Biochemist: An exposed phenylalanine sits among the charged side chains of a helix in our target, bacterial large ribosomal subunit protein bL9. The binder is a nanobody.

Target: MKVILTKDIKGTGKKGDVIEVRDGYGRNFLLPNGLAMPASEGNIKRFEHILKEFEKKKERLIKTAGDIKAKLEEITLNIKKKAGQDGKLFGSVTPQELSDLIKKETGIYIEKKKIRIEEPIKSTGLHTFSVNIEKGIIASVKLEVEKEA

Starting nanobody: QVQLQESGGGLVQAGGSLRLSCTTSGFIFSLQAFSWFRQAPGEEREFVGEIRGFSGDTRYADSVKGRFTISRDNAKNTFYLQMNSLKTEDTAVYYCAKARYIYDGSLRYRYDPWGQGTQVTVSS

Structural biologist: The structures and binding effects here are all computed, with nothing measured experimentally. Numbering is sequential along each chain. That phenylalanine is target F54, which meets Y101, Y103 and L107 of the binder's CDR3. CDR2 lies along the same helix, while CDR1 reaches the target strand around V18.

Biochemist: What do binder mutations F27N and S55R do?

Structural biologist: They are expected to reduce affinity. Originally, F27 in CDR1 grazes target D17, V18 and I19, and S55 in CDR2 grazes target E55. The mutant cannot be placed reliably, which such light contacts don't explain.

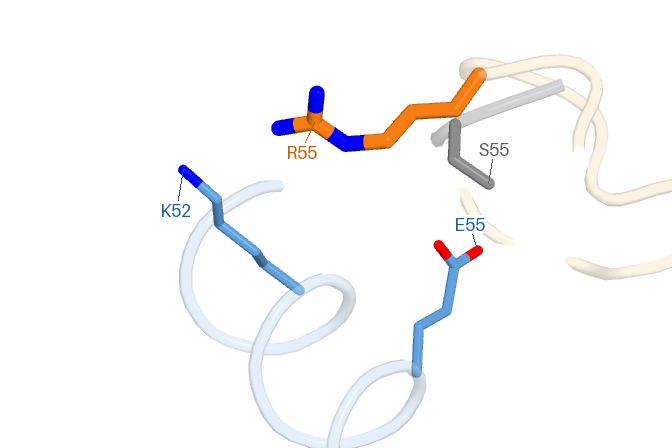
S55R overlaid on the earlier pose near target K52 and E55, with the old side chain gray, the new one orange and target residues blue. Here and below, any dashes link polar atoms that lie close in one sampled model; the text counts only contacts that most of the models share.

Biochemist: And F27L with G53L?

Structural biologist: This pair is expected to hurt, and no dependable pose emerges. G53 in CDR2 lies just within reach of target E55, so leucine may crowd the helix, though its effect can't be separated from F27L's.

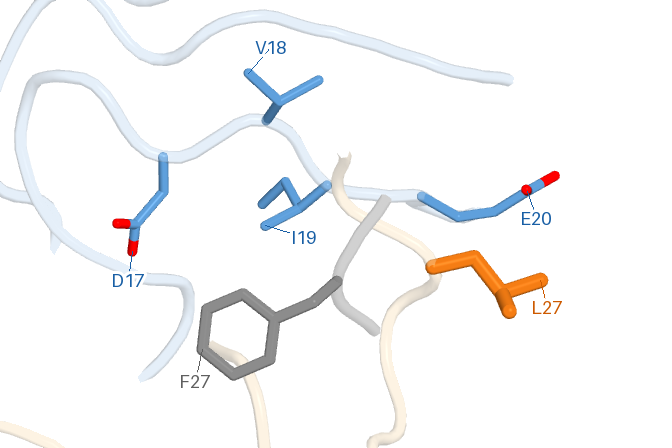
F27L overlaid on the earlier pose, beside target D17, V18, I19 and E20.

Biochemist: How about Q32Y in CDR1 with Y101R?

Structural biologist: Predicted affinity is about the same, so the start remains the running best. The pose differs, however. Binder Y32 rests against target V18, which glutamine only brushed. Position 101 leaves target L51 and F54 to contact I19 and form a backbone hydrogen bond with E20.

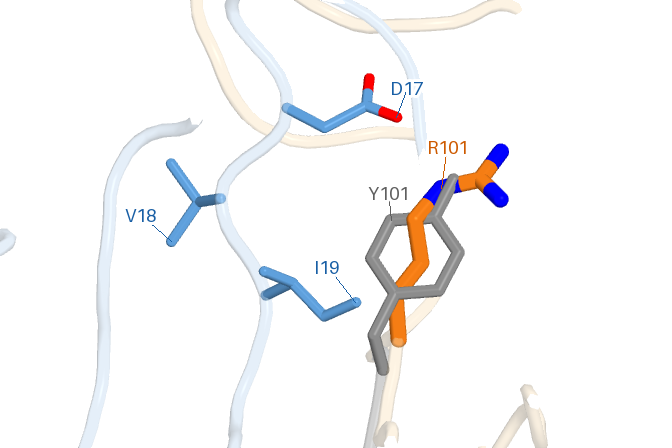
Y101R near target D17, V18 and I19, with the old binder overlaid on the new pose.

Biochemist: What does F54Q do in the binder's CDR2?

Structural biologist: It is expected to reduce affinity. The binder's F54 lies against target E48 and K52, and its backbone hydrogen-bonds to E55. With glutamine, the placement becomes uncertain. The ring probably covers the hydrocarbon stems of those charged residues better than a flexible amide can.

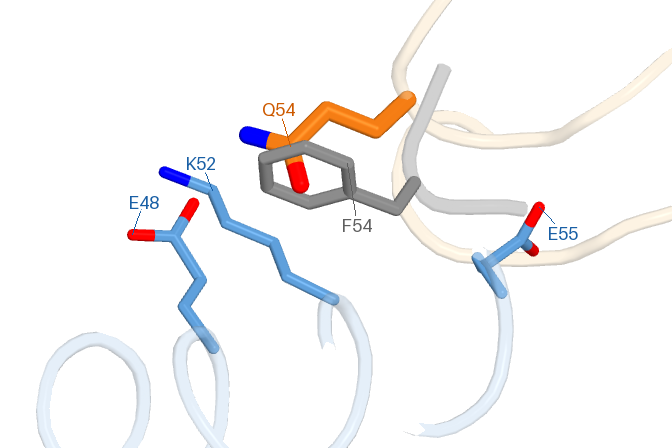
Binder mutation F54Q with target E48, K52 and E55.

Biochemist: What about F54Y there, together with Q32N?

Structural biologist: That mutant is expected to hurt too, and it has no trustworthy pose. Tyrosine keeps the ring, but its hydroxyl may fit poorly near target E48 and K52. Q32N also shortens a side chain beside target D17 and V18, so the cause is unresolved.

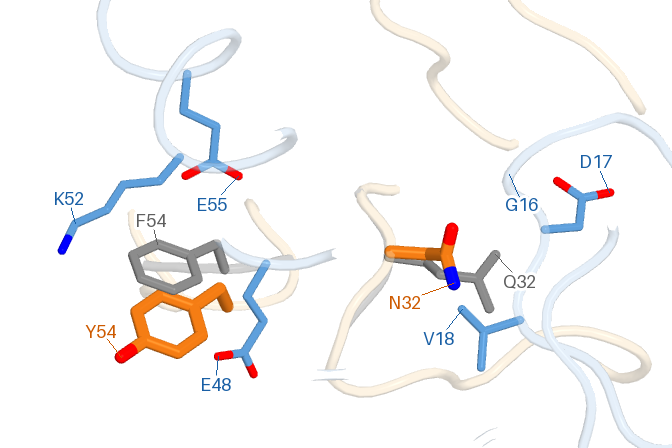
F54Y and Q32N overlaid on the earlier pose, near target D17, V18, E48, K52 and E55.

Biochemist: And G26V in CDR1 with Y111Q in CDR3?

Structural biologist: Together they are expected to reduce affinity. Binder G26 shares a backbone hydrogen bond with target E20, while Y111 only skims target K58 and K135. The mutant's position is unclear, but valine might disfavor a backbone shape that glycine allows.

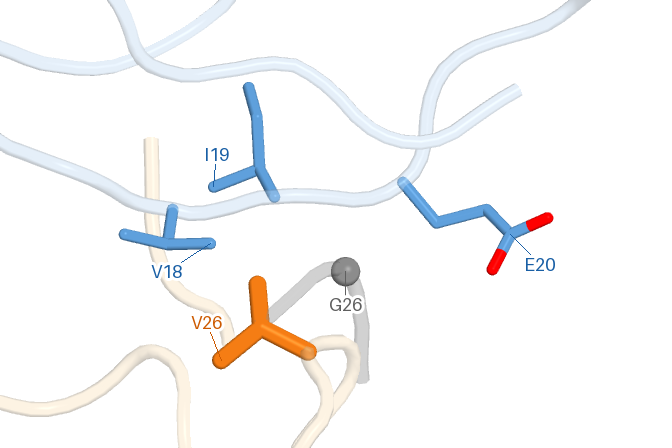
G26V overlaid on the earlier pose, beside target V18, I19 and E20.

Biochemist: What happens with G26P and F27Y?

Structural biologist: They are expected to hurt, again without a reliable pose. Proline restricts the backbone and lacks an amide hydrogen, which could disturb the pairing with target E20. The added hydroxyl at binder position 27 may also contribute.

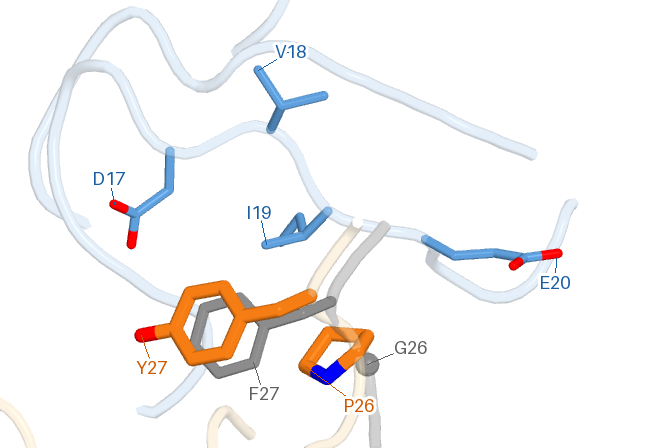
G26P and F27Y with target D17, V18, I19 and E20.

Biochemist: How does F27L fare alongside Y111F?

Structural biologist: Affinity is expected to stay roughly level, and neither mutation is kept. The nanobody adopts another pose, where both positions lose their light contacts with the target. Since F27L is tolerated here, G53L looks the likelier burden in the earlier pair.

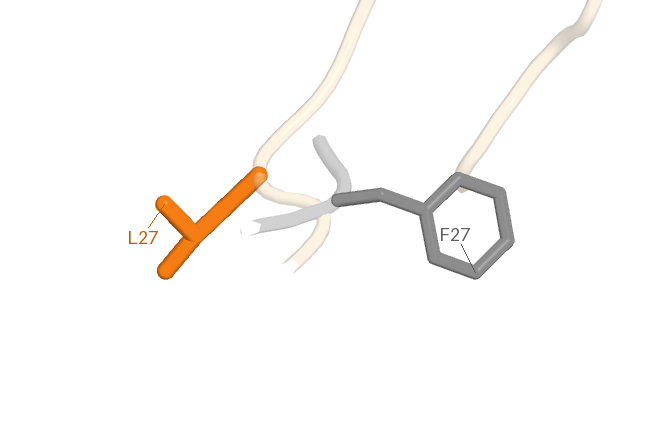
F27L with the old binder overlaid on the new pose and no target residue close enough to draw.

Biochemist: And F27V with Q32N?

Structural biologist: No real change in affinity is expected, so the start is still the running best. Both contacts become closer: binder V27 nestles against target D17 and I19, and N32 hydrogen-bonds to the backbone of target V18. As the pose shifts, binder R52 gains a salt bridge to target E55, but framework E44 loses one to target R116. The gains and losses may cancel.

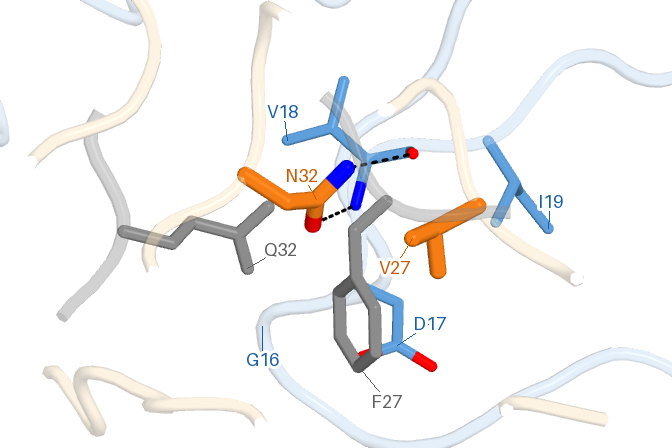
F27V and Q32N with target G16, D17, V18 and I19.

Biochemist: What about I28S in CDR1 and R52G in CDR2?

Structural biologist: This pair is expected to enhance affinity, and the mutant becomes the running best. The contacts don't readily explain why. Binder I28 lay against target K2, V18 and I19, with a backbone hydrogen bond to V18, which serine merely grazes. R52G gives up a salt bridge to target E59. Elsewhere, binder Y101 gains contact with target K58, while L31 loses target I44. Smaller residues may let the loops settle, but neither mutation can be credited alone.

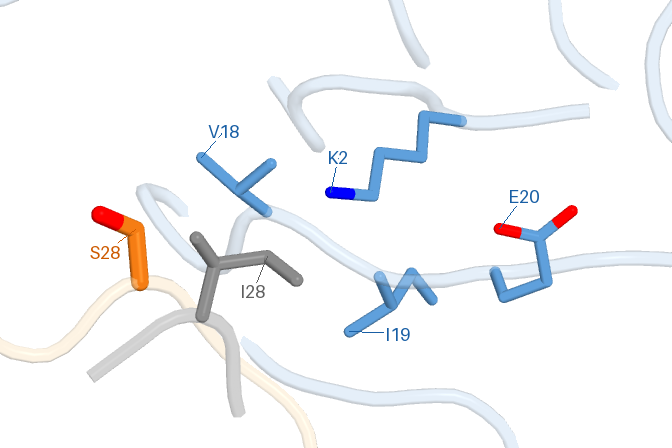
I28S with target K2, V18, I19 and E20.

Biochemist: On that background, what do S30Y and Q32Y do?

Structural biologist: They are expected to help, and both are carried forward. Binder S30 had no consistent partner, whereas Y30 leans on target E48 and hydrogen-bonds to it. Binder Q32 only brushed target L51, whereas Y32 hydrogen-bonds to the target backbone at G16 and V18. Tyrosine's reach seems to let CDR1 engage both helix and strand, although binder S55 loses a hydrogen bond to target E55.

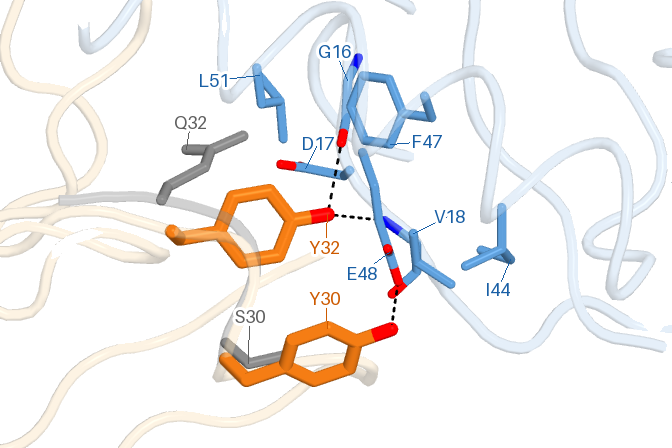
Q32Y and S30Y with target residues including G16, V18, E48 and L51.

Biochemist: And adding G53S?

Structural biologist: It is expected to enhance affinity and joins the running best. Binder position 53 keeps its backbone hydrogen bond to target E55, and the serine hydroxyl adds another. A small donor apparently suits that carboxylate, whereas the earlier leucine offered only hydrophobic bulk.

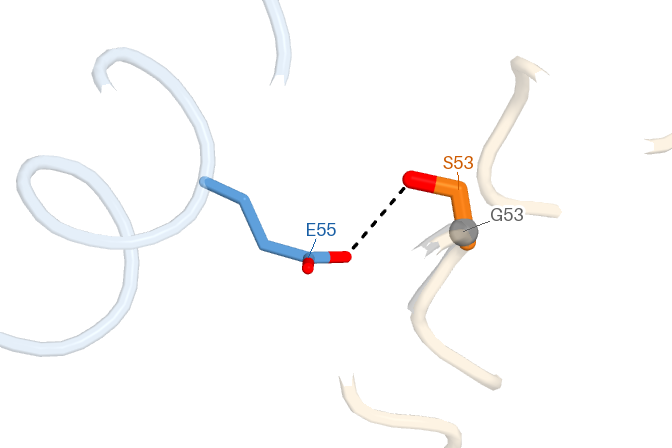
G53S with target E55.

Biochemist: What follows from Y30R with Y101P?

Structural biologist: The combination is expected to hurt, so both tyrosines stay. Binder R30 forms a salt bridge with target E48 in place of the ring's packing and hydrogen bond. P101 still touches target F54 but trades K58 for L51, and binder E50 loses its salt bridge to target K58. New contacts elsewhere in CDR3 seem not to compensate, though either mutation could be responsible.

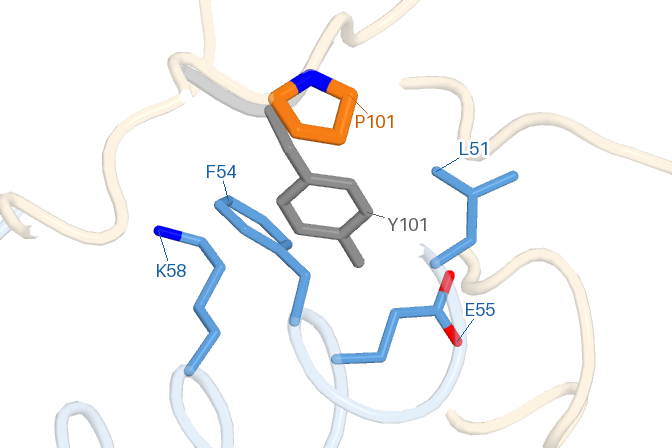
Y101P with target L51, F54, E55 and K58.

Biochemist: What does Y32A do alone?

Structural biologist: Alanine is expected to reduce affinity. The hydrogen bonds to target G16 and V18 disappear, and binder Y30 no longer rests on target E48. This single mutation shows that Y32 matters in the model, probably because it reaches the strand's backbone.

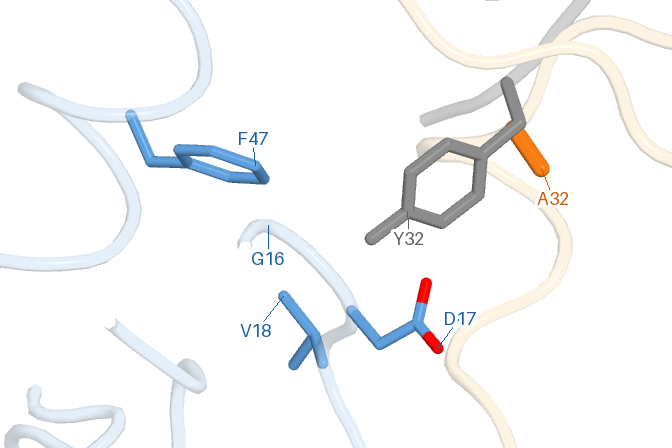
Y32A with target G16, D17, V18 and F47.

Biochemist: And binder F54V with Y101R?

Structural biologist: That mutant is expected to hurt, and its pose changes. Binder F54 covered target E48, L51, K52 and E55, while valine meets target G16, F47 and E48. Position 101 leaves target F54 and K58 for a salt bridge with D17 and a backbone hydrogen bond with E20. Both mutants containing R101 move it to the strand, suggesting that arginine favors another arrangement.

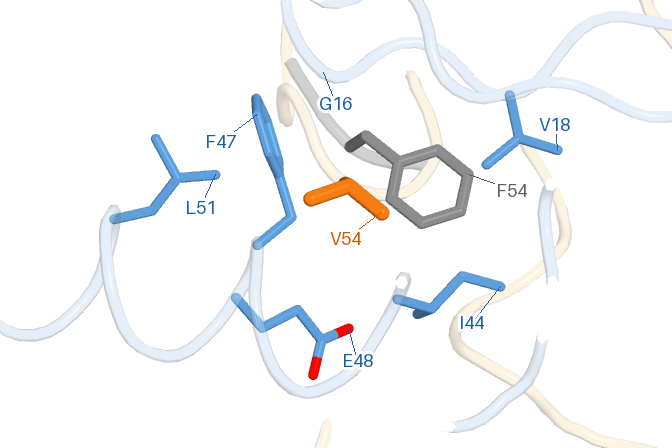
F54V near target G16, F47, E48 and L51, with the old binder overlaid on the new pose.

Biochemist: Which design comes out best overall?

Structural biologist: The one carrying I28S, S30Y, Q32Y, R52G and G53S. It is predicted to bind far better than the start, with a confidently modelled interface.

Its sequence is: QVQLQESGGGLVQAGGSLRLSCTTSGFSFYLYAFSWFRQAPGEEREFVGEIGSFSGDTRYADSVKGRFTISRDNAKNTFYLQMNSLKTEDTAVYYCAKARYIYDGSLRYRYDPWGQGTQVTVSS

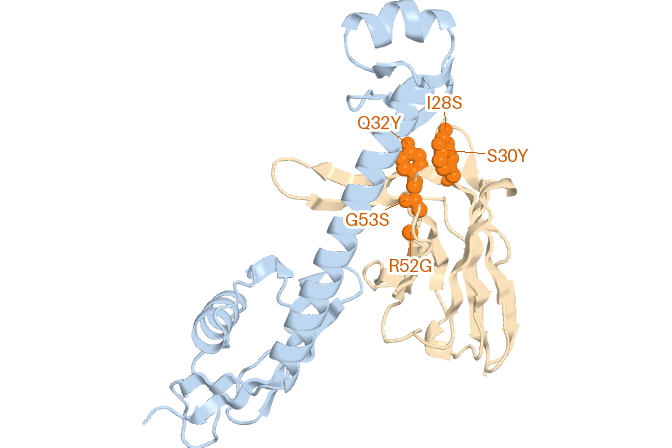
The whole final complex, with the target pale blue, the binder pale orange and side chains that differ from the start as orange spheres.

Biochemist: So what does this target want from a binder?

Structural biologist: The predictions favor aromatic and hydrophobic cover along the helix: binder Y101, Y103 and L107 around target F54, and binder L31 and F54 around target E48 and L51. They also favor well-placed hydroxyls, with Y30 at target E48, Y32 at the backbone of target G16 and V18, and S53 at target E55. Small residues at binder positions 28 and 52 are favored as a pair, and in the final model S28 makes the backbone hydrogen bond to target V18. Salt bridges join binder E44, E50, D62 and K98 to target R116, K58, K69 and D17, respectively.

The clearest things to avoid are trimming binder Y32 to alanine and replacing binder F54 with glutamine. More tentatively, the paired mutations argue for keeping G26 and Y101 and avoiding bulk at position 53.